# Mutating a minibinder against Spo0A

The target is the C-terminal part of sporulation initiation factor Spo0A.

Target sequence: MNETEKILCSIGITPNFKGYGYILEAVDILHEHPHKSMEGLYKEIQCKYKVKTWQSVRNAIRYCVARLQVKSNKEAFEKIFEIKLQEDTNIKNSVFLQLIAKNRHY

Starting binder sequence: MLTEEDAKIILKILEENPDPGSFEFFREMIKEAEKNPNPEQSEEQKELVERIKEVMKELLEENGEEGGEDDD

Folding the sequences together gives this model.
């Protein structure tokens, strides 16, 4: 299990979510292309996974990210990235993906 | 399996972004959950699932009603 997969599982995002694989792909793309637009990112994943709409890719990822509103997942996320989220923080997909992409170690 | 927390998350996302693409994703999740019911599902979870269906129905009528049936 790679480092990104370990992070996702630690924050309650497991392989049974459709967005799990999309997040892994998104992080890989952003590692090589850190300035890629979010729409371009979703469309690339859409094409690779043959998803009907790019909005479905966005929402599969959104559902995973929104799980940070669960307290234990939020606390794990804060510990991993050494940050403090406000009580009602609604992290954007872009912020979430960039934090993971930049946190990778050799 | 939808938990109570999952249902609350879905409602929040639907309220944030009521576009047709997001409805298909969540409709498929609900359909799958209904095919494999969890016997431990609480009454609150059942109520939340029904609210999700109601919200999606209202949003579809608001955004997509004119694409429907015209037999004339």
């Amino acid at each position: 299990m790679n480092e990104t997969e370990k992070i996702l599982c630690s924050i309650g995002i497991t392989p049974n979510f459709k967005g799990y694989g999309y997040i892994l792909e998104a992080v890989d793309i952003l590692h090589e292309h850190p300035h890629k637009s979010m729409e371009g990112l979703y469309k690339e994943i859409q094409c690779k996974y043959k998803v009907k709409t790019w909005q479905s890719v966005r929402n599969a990822i959104r559902y995973c990210v929104a799980r940070l509103q669960v307290k234990s997942n939020k606390e794990a996320f804060e510990k991993i990235f050494e940050i403090k989220l406000q009580e009602d923080t609604n992290i954007k997909n872009s912020v979430f993906l960039q934090l993971i992409a930049k946190n990778r170690h050799y | 399996m939808l938990t109570e927390e999952d249902a609350k998350i879905i409602l929040k996302i639907l309220e944030e972004n009521p576009d047709p693409g997001s409805f298909e994703f969540f409709r498929e999740m609900i359909k799958e959950a209904e095919k494999n019911p969890n016997p431990e599902q609480s009454e609150e979870q059942k109520e939340l699932v029904e609210r999700i269906k109601e919200v999606m129905k209202e949003l579809l009528e608001e955004n997509g009603e004119e694409g429907g049936e015209d037999d004339d």

All the structures and binding effects we discuss are computed, not measured.

## 1. Position 10

We begin with the starting binder as our baseline and change isoleucine 10 to serine. Ile10, in the first helix, packs against the target's Tyr63.

Predicted binding is reduced, and the binder has no reliable placement. A small, polar serine probably covers the aromatic ring poorly, so we keep isoleucine.

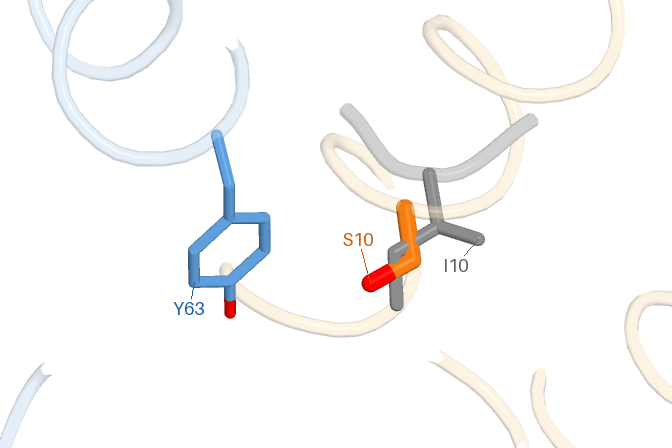
Isoleucine 10 to serine beside target Tyr63, with the old side chain gray, the new one orange and the target blue. Only one of the repeated predictions is pictured each time, with dashes for its possible hydrogen bonds; a bond that most other predictions lack is treated as absent in the text.

## 2. Position 12

Next comes lysine 12 to arginine. This first-helix lysine rests against the target's Gln69.

Predicted binding is essentially unchanged. Arginine makes a hydrogen bond to Gln69, but perhaps water serves that glutamine about as well. The baseline stays.

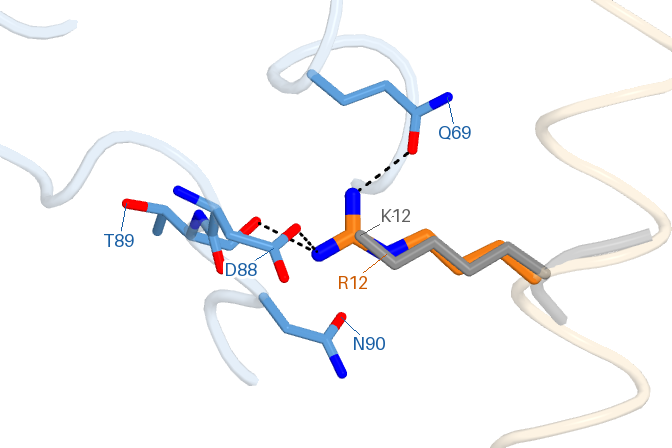
Lysine 12 to arginine, with target Gln69, Asp88, Thr89 and Asn90.

## 3. Positions 21 and 29

Here we pair glycine 21 to lysine with methionine 29 to isoleucine. Gly21, in the loop between the first two helices, grazes target Gln55 and Asn59. Met29, in the second helix, packs on target Tyr63.

Predicted binding improves, and this becomes our baseline. Lys21 lies against Gln55 and hydrogen-bonds through its backbone to target Thr53, while Ile29 stays on Tyr63. The binder's Ser22 gains a hydrogen bond to Asn59, and its Asp6 loses one to Tyr63. A better-seated loop may explain the gain, though we cannot separate the two mutations.

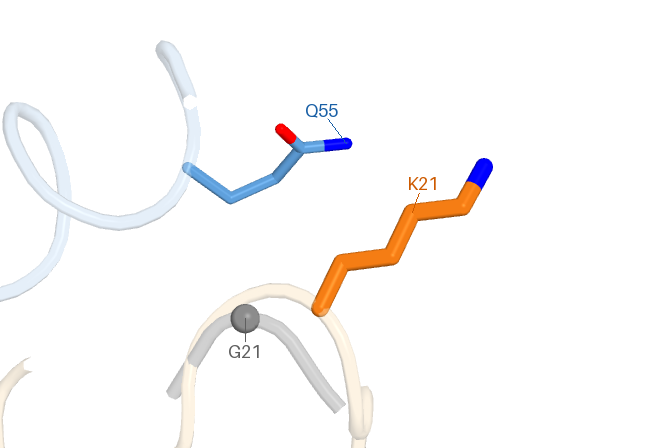
Glycine 21 to lysine beside target Gln55.

## 4. Position 6

Now take aspartate 6 to valine. From the first helix, Asp6 forms a salt bridge with the target's Arg67.

Predicted binding falls sharply, with no trustworthy bound arrangement. Valine cannot pair with a positive charge, so the lost bridge is the likely cause. Aspartate stays.

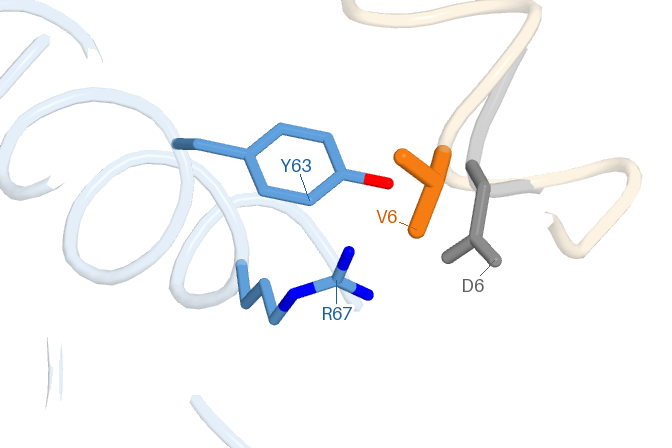
Aspartate 6 to valine, overlaid on the baseline pose, with target Tyr63 and Arg67.

## 5. Positions 21, 25 and 29

This variant combines lysine 21 to asparagine, phenylalanine 25 to threonine and isoleucine 29 to methionine. On the target, Lys21 meets Thr53 and Gln55, and Ile29 meets Tyr63. Phe25, in the second helix, spreads across Lys18, Ser56, Asn59, Ala60 and Tyr63.

We see greatly reduced predicted binding and an uncertain pose, so all three are dropped. Methionine was already in the starting interface, which makes a polar threonine in the packed site at 25 a plausible, unproven suspect.

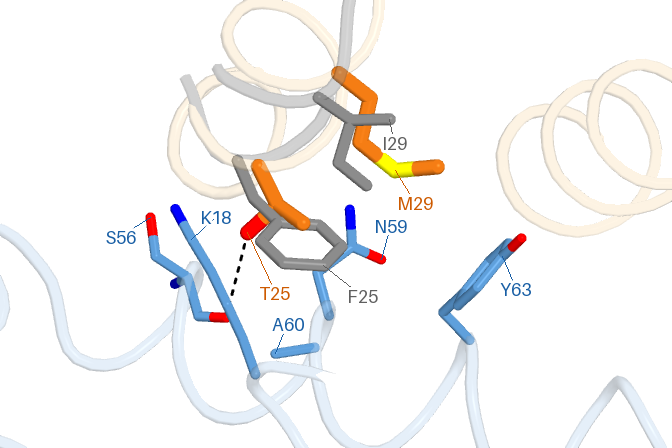
Phenylalanine 25 to threonine and isoleucine 29 to methionine, with target Lys18, Ser56, Asn59, Ala60 and Tyr63.

## 6. Positions 12 and 21

Consider lysine 12 to glutamate together with lysine 21 to asparagine. In the baseline, Lys12 hydrogen-bonds to target Gln69, and Lys21 contacts target Thr53 and Gln55.

Predicted binding holds level, and the baseline stands. Both replacements keep those contacts. The binder's Ile9 picks up target Ala66, while its Glu5 leaves target Val70. Apparently neither positive charge is essential, which makes sense: glutamine can bond with either charge, and the Thr53 bond uses the binder's backbone.

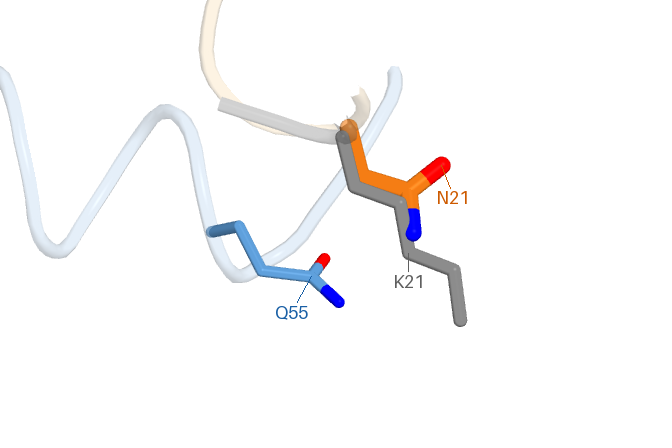
Lysine 21 to asparagine beside target Gln55.

## 7. Position 2

Near the binder's amino terminus, we change leucine 2 to isoleucine. Leu2 only brushes the target's Tyr63.

There is no real change in predicted binding. Ile2 makes no lasting contact with the target, suggesting that the leucine's touch contributes little. We leave the baseline alone.

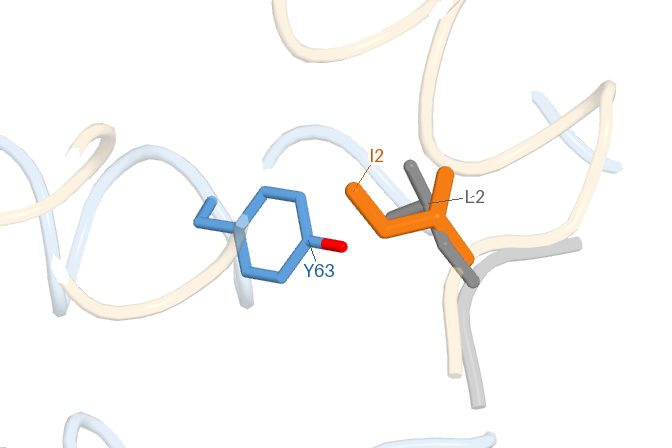
Leucine 2 to isoleucine near target Tyr63.

## 8. Positions 6 and 25

Our mutations are aspartate 6 to phenylalanine and phenylalanine 25 to asparagine. Asp6 pairs with target Arg67, and Phe25 covers the target patch around Asn59 and Ala60.

Predicted binding is much reduced, and no dependable pose emerges. Removing the charge pair or putting a polar amide into the packed patch could each be responsible. We keep neither.

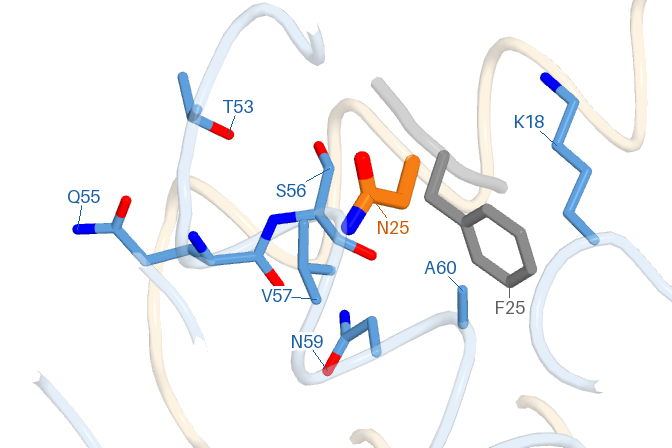
Phenylalanine 25 to asparagine, overlaid on the baseline pose, with target residues including Lys18, Ser56, Asn59 and Ala60.

## 9. Positions 9, 12 and 28

We now make isoleucine 9 to threonine, lysine 12 to glutamine and glutamate 28 to glutamine. Ile9, in the first helix, packs on target Tyr63 and Arg67. Lys12 bonds to target Gln69, and second-helix Glu28 just reaches target Lys18.

The variant loses heavily in predicted binding, cannot be placed with confidence, and is set aside. Position 12 has tolerated other residues, so suspicion falls on thinner nonpolar packing at 9 or the missing charge at 28.

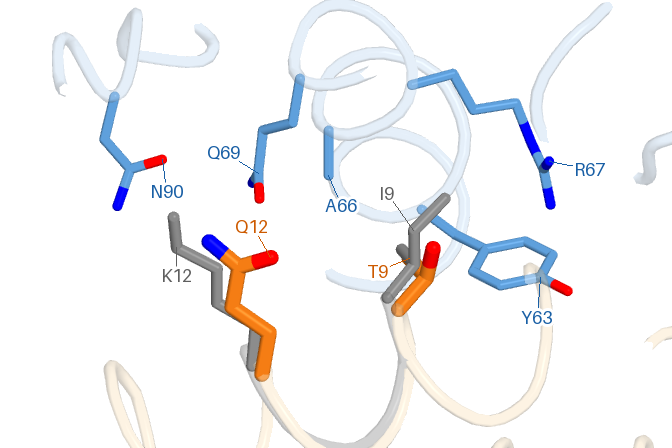
Isoleucine 9 to threonine and lysine 12 to glutamine, overlaid on the baseline pose, with target Tyr63, Ala66, Arg67, Gln69 and Asn90.

## 10. Position 16

At the end of the first helix, we try glutamate 16 to tyrosine. Glu16 forms a salt bridge with target Arg62 and a hydrogen bond with target Asn90.

The prediction is for reduced binding, with the pose left in doubt. A bulky, neutral ring probably cannot replace a carboxylate that serves both partners. Glutamate remains.

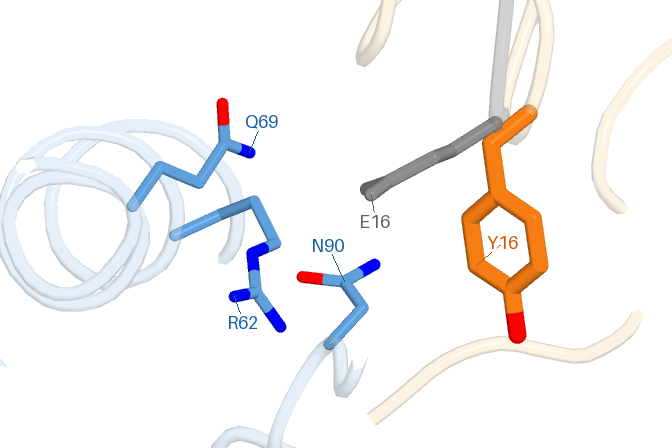
Glutamate 16 to tyrosine, with target Arg62, Gln69 and Asn90.

## 11. Positions 13, 17 and 22

Here we have isoleucine 13 to alanine, asparagine 17 to glutamine and serine 22 to leucine. First-helix Ile13 packs on target Arg62, Tyr63 and Ala66. In the loop, Asn17 skims target Arg58, while Ser22 touches target Gln55 and bonds to target Asn59 through both backbone and side chain.

Predicted binding drops steeply, and the complex is poorly defined. Alanine may leave a hollow, or leucine may crowd the loop's close approach. None is carried forward.

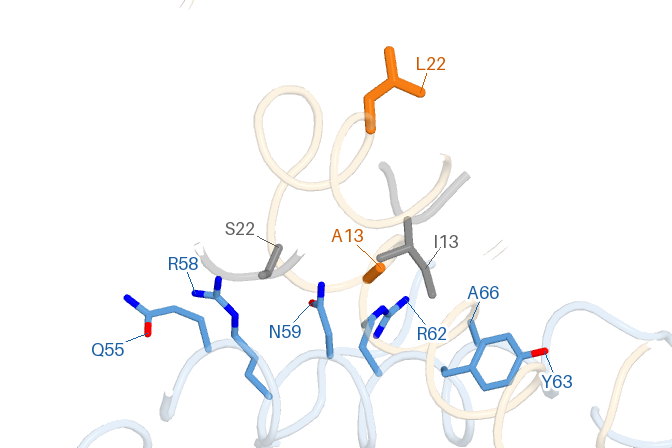
Serine 22 to leucine and isoleucine 13 to alanine, overlaid on the baseline pose, with target Gln55, Arg58, Asn59, Arg62, Tyr63 and Ala66.

## 12. Positions 6, 10 and 21

This time it is aspartate 6 to glutamate, isoleucine 10 to threonine and lysine 21 to aspartate. The old residues meet the target at Arg67, at Tyr63, and at Thr53 and Gln55, respectively.

The result is far weaker predicted binding, without a credible pose, and we retain the baseline. Threonine at 10 echoes the polar serine we saw earlier. Glutamate's extra length or a new negative charge at 21 could also contribute.

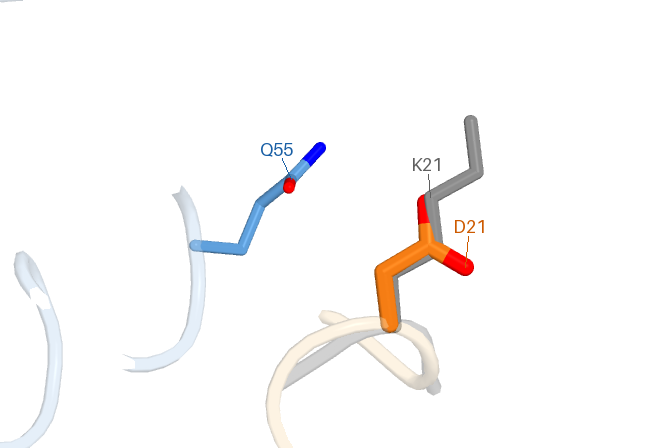
Lysine 21 to aspartate beside target Gln55.

## 13. Positions 19 and 28

Let us combine aspartate 19 to glycine with glutamate 28 to histidine. The loop's Asp19 makes a salt bridge to target Arg58, and Glu28 lightly touches target Lys18.

Predicted binding is strongly reduced, leaving the binder's position unresolved. Both mutations withdraw negative charge from a positive surface, and glycine may also loosen the loop. We discard the pair.

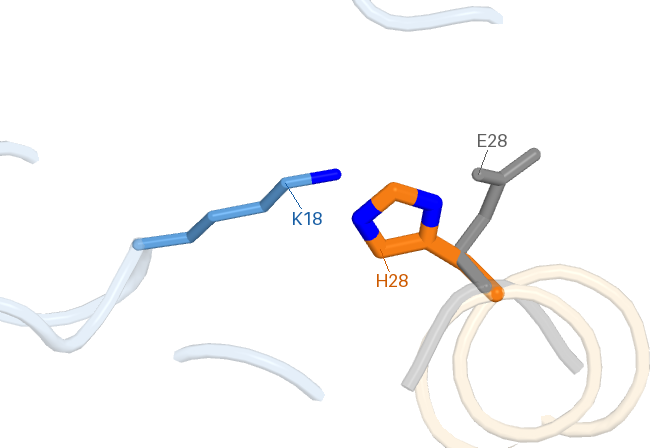
Glutamate 28 to histidine, overlaid on the baseline pose, beside target Lys18.

## 14. Position 25

What about phenylalanine 25 to proline? Recall that Phe25, early in the second helix, touches target Lys18, Ser56, Asn59, Ala60 and Tyr63.

Predicted binding is improved, giving us a new baseline. Pro25 packs on Ser56, Asn59 and Ala60. The binder's Phe26 now reaches Tyr63, and its Lys21 adds a backbone bond to Ser56, though its Ser22 gives up the side-chain bond to Asn59.

Proline often fits a helix's first turn, and its compact ring may let the neighbors settle closer. Unlike threonine and asparagine, it also keeps this site nonpolar.

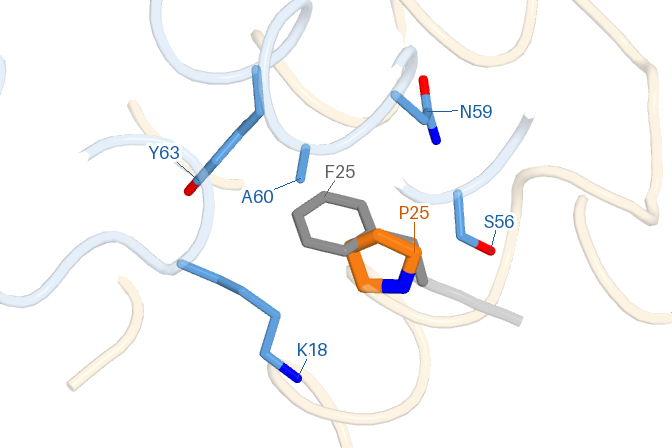
Phenylalanine 25 to proline, with target Lys18, Ser56, Asn59, Ala60 and Tyr63.

## 15. Positions 6 and 24

We turn to aspartate 6 to tyrosine, with glutamate 24 to asparagine. Asp6 still pairs with target Arg67, while Glu24, in the second helix, has only a glancing contact with target Ser56.

A large reduction in predicted binding follows, with no convincing pose. Valine alone at position 6 did similar damage, so the broken salt bridge could be explanation enough. Both original residues stay.

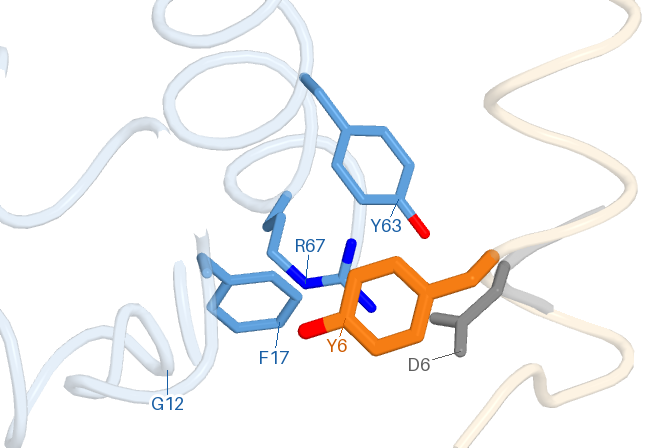
Aspartate 6 to tyrosine, overlaid on the baseline pose, with target Gly12, Phe17, Tyr63 and Arg67.

## 16. Positions 2, 13 and 26

This variant carries leucine 2 to phenylalanine, isoleucine 13 to valine and phenylalanine 26 to glycine. On the target, Leu2 grazes Tyr63, Ile13 sits on Arg62, Tyr63 and Ala66, and second-helix Phe26 lies against Asn59 and Tyr63.

Predicted binding declines markedly, and the docking is unreliable. The smaller residues at 13 and 26 likely strip packing from around Tyr63, and glycine may destabilize the helix. We move on without them or Phe2.

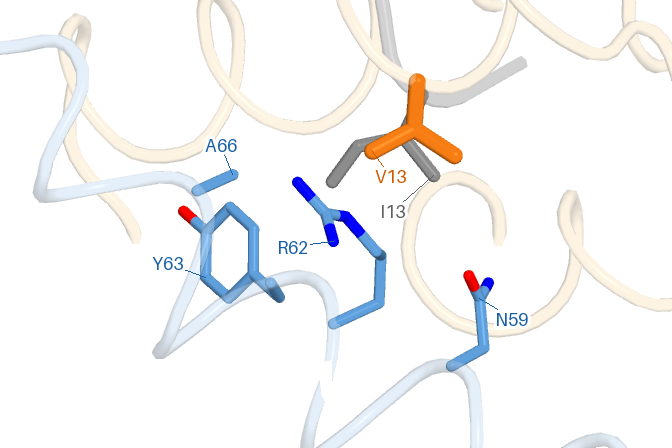
Isoleucine 13 to valine, overlaid on the baseline pose, with target Asn59, Arg62, Tyr63 and Ala66.

## 17. Positions 2, 13 and 28

Now we join leucine 2 to alanine, isoleucine 13 to valine and glutamate 28 to glutamine. Leu2 and Ile13 sit as just described, and in this baseline Glu28 forms a salt bridge with target Lys18.

Predicted binding is greatly reduced, no pose can be trusted, and the baseline holds. Every variant that shrinks Ile13 or neutralizes Glu28 has fared badly, but always with other mutations, so both remain only suspects.

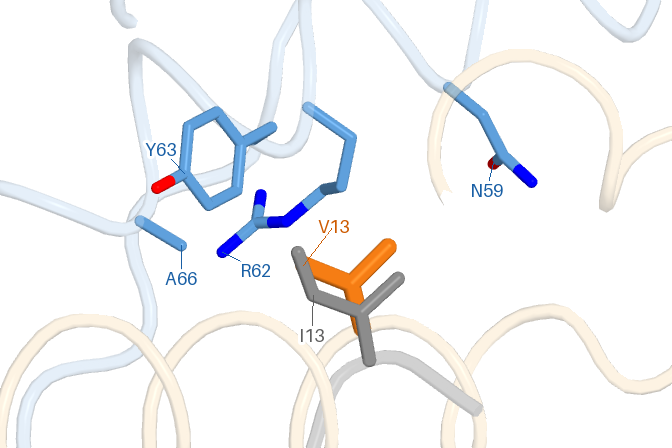
Isoleucine 13 to valine, with target Asn59, Arg62, Tyr63 and Ala66.

## 18. Positions 17, 22 and 71

We make asparagine 17 to aspartate, serine 22 to glycine and aspartate 71 to phenylalanine. Asn17 lies at the fringe of target Arg58. Ser22 packs on target Gln55 and Asn59, bonding to the latter through its backbone. Asp71, in the tail, has no persistent target contact.

Predicted binding improves greatly, and we adopt all three. Asp17 forms a salt bridge with Arg58, and Gly22 keeps the backbone bond. The binder's Ile9 gains target Ala66, while its Ile13 leaves Ala66 and its Phe26 leaves target Tyr63.

The new charge pair and a less crowded loop are plausible reasons, though neither is isolated. Phe71 makes no stable contact, so the interface does not explain any role it has.

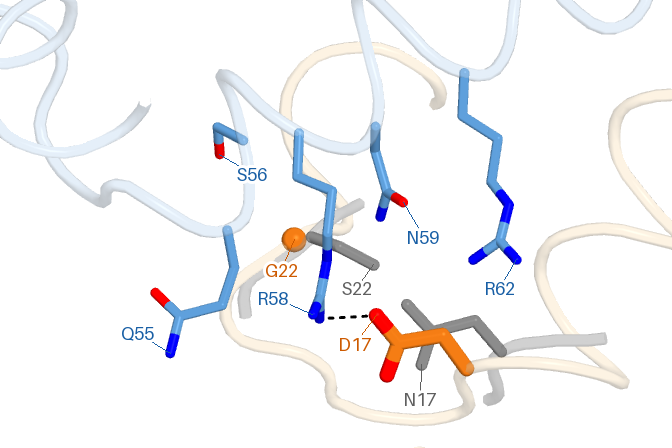
Serine 22 to glycine and asparagine 17 to aspartate, with target Gln55, Ser56, Arg58, Asn59 and Arg62.

## What the target wants

That variant is our best overall, with a confidently modelled interface and much better predicted binding than the start. It carries Asp17, Lys21, Gly22, Pro25, Ile29 and Phe71.

Final binder sequence: MLTEEDAKIILKILEEDPDPKGFEPFREIIKEAEKNPNPEQSEEQKELVERIKEVMKELLEENGEEGGEDFD

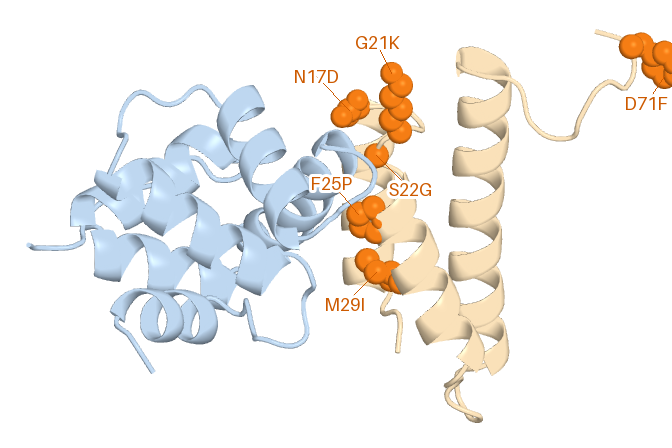
The final complex, with the target pale blue, the binder pale orange and side chains that differ from the start as orange spheres.

The predictions favor a nonpolar center around the target's Tyr63, supplied by binder isoleucines 9, 10, 13 and 29. Around it, they favor acidic binder residues facing the target's positive charges: Asp6 to Arg67, Glu16 to Arg62, Asp17 to Arg58 and Glu28 to Lys18.

They also favor a close-fitting loop, with the backbone at binder positions 21 and 22 bonding to target Thr53, Ser56 and Asn59. Just beyond, compact Pro25 rests on target Ser56 and Ala60, and Phe26 on Asn59. Binder positions 2 and 12 tolerate some substitution.

The clearest things to avoid, in these predictions, are removing the acid at 6 or 16 and making position 10 small and polar. On the less certain evidence of combined mutations, we would also avoid shrinking 9, 13 or 26, adding bulk at 22, placing polar residues at 25, and removing the charge at 19 or 28.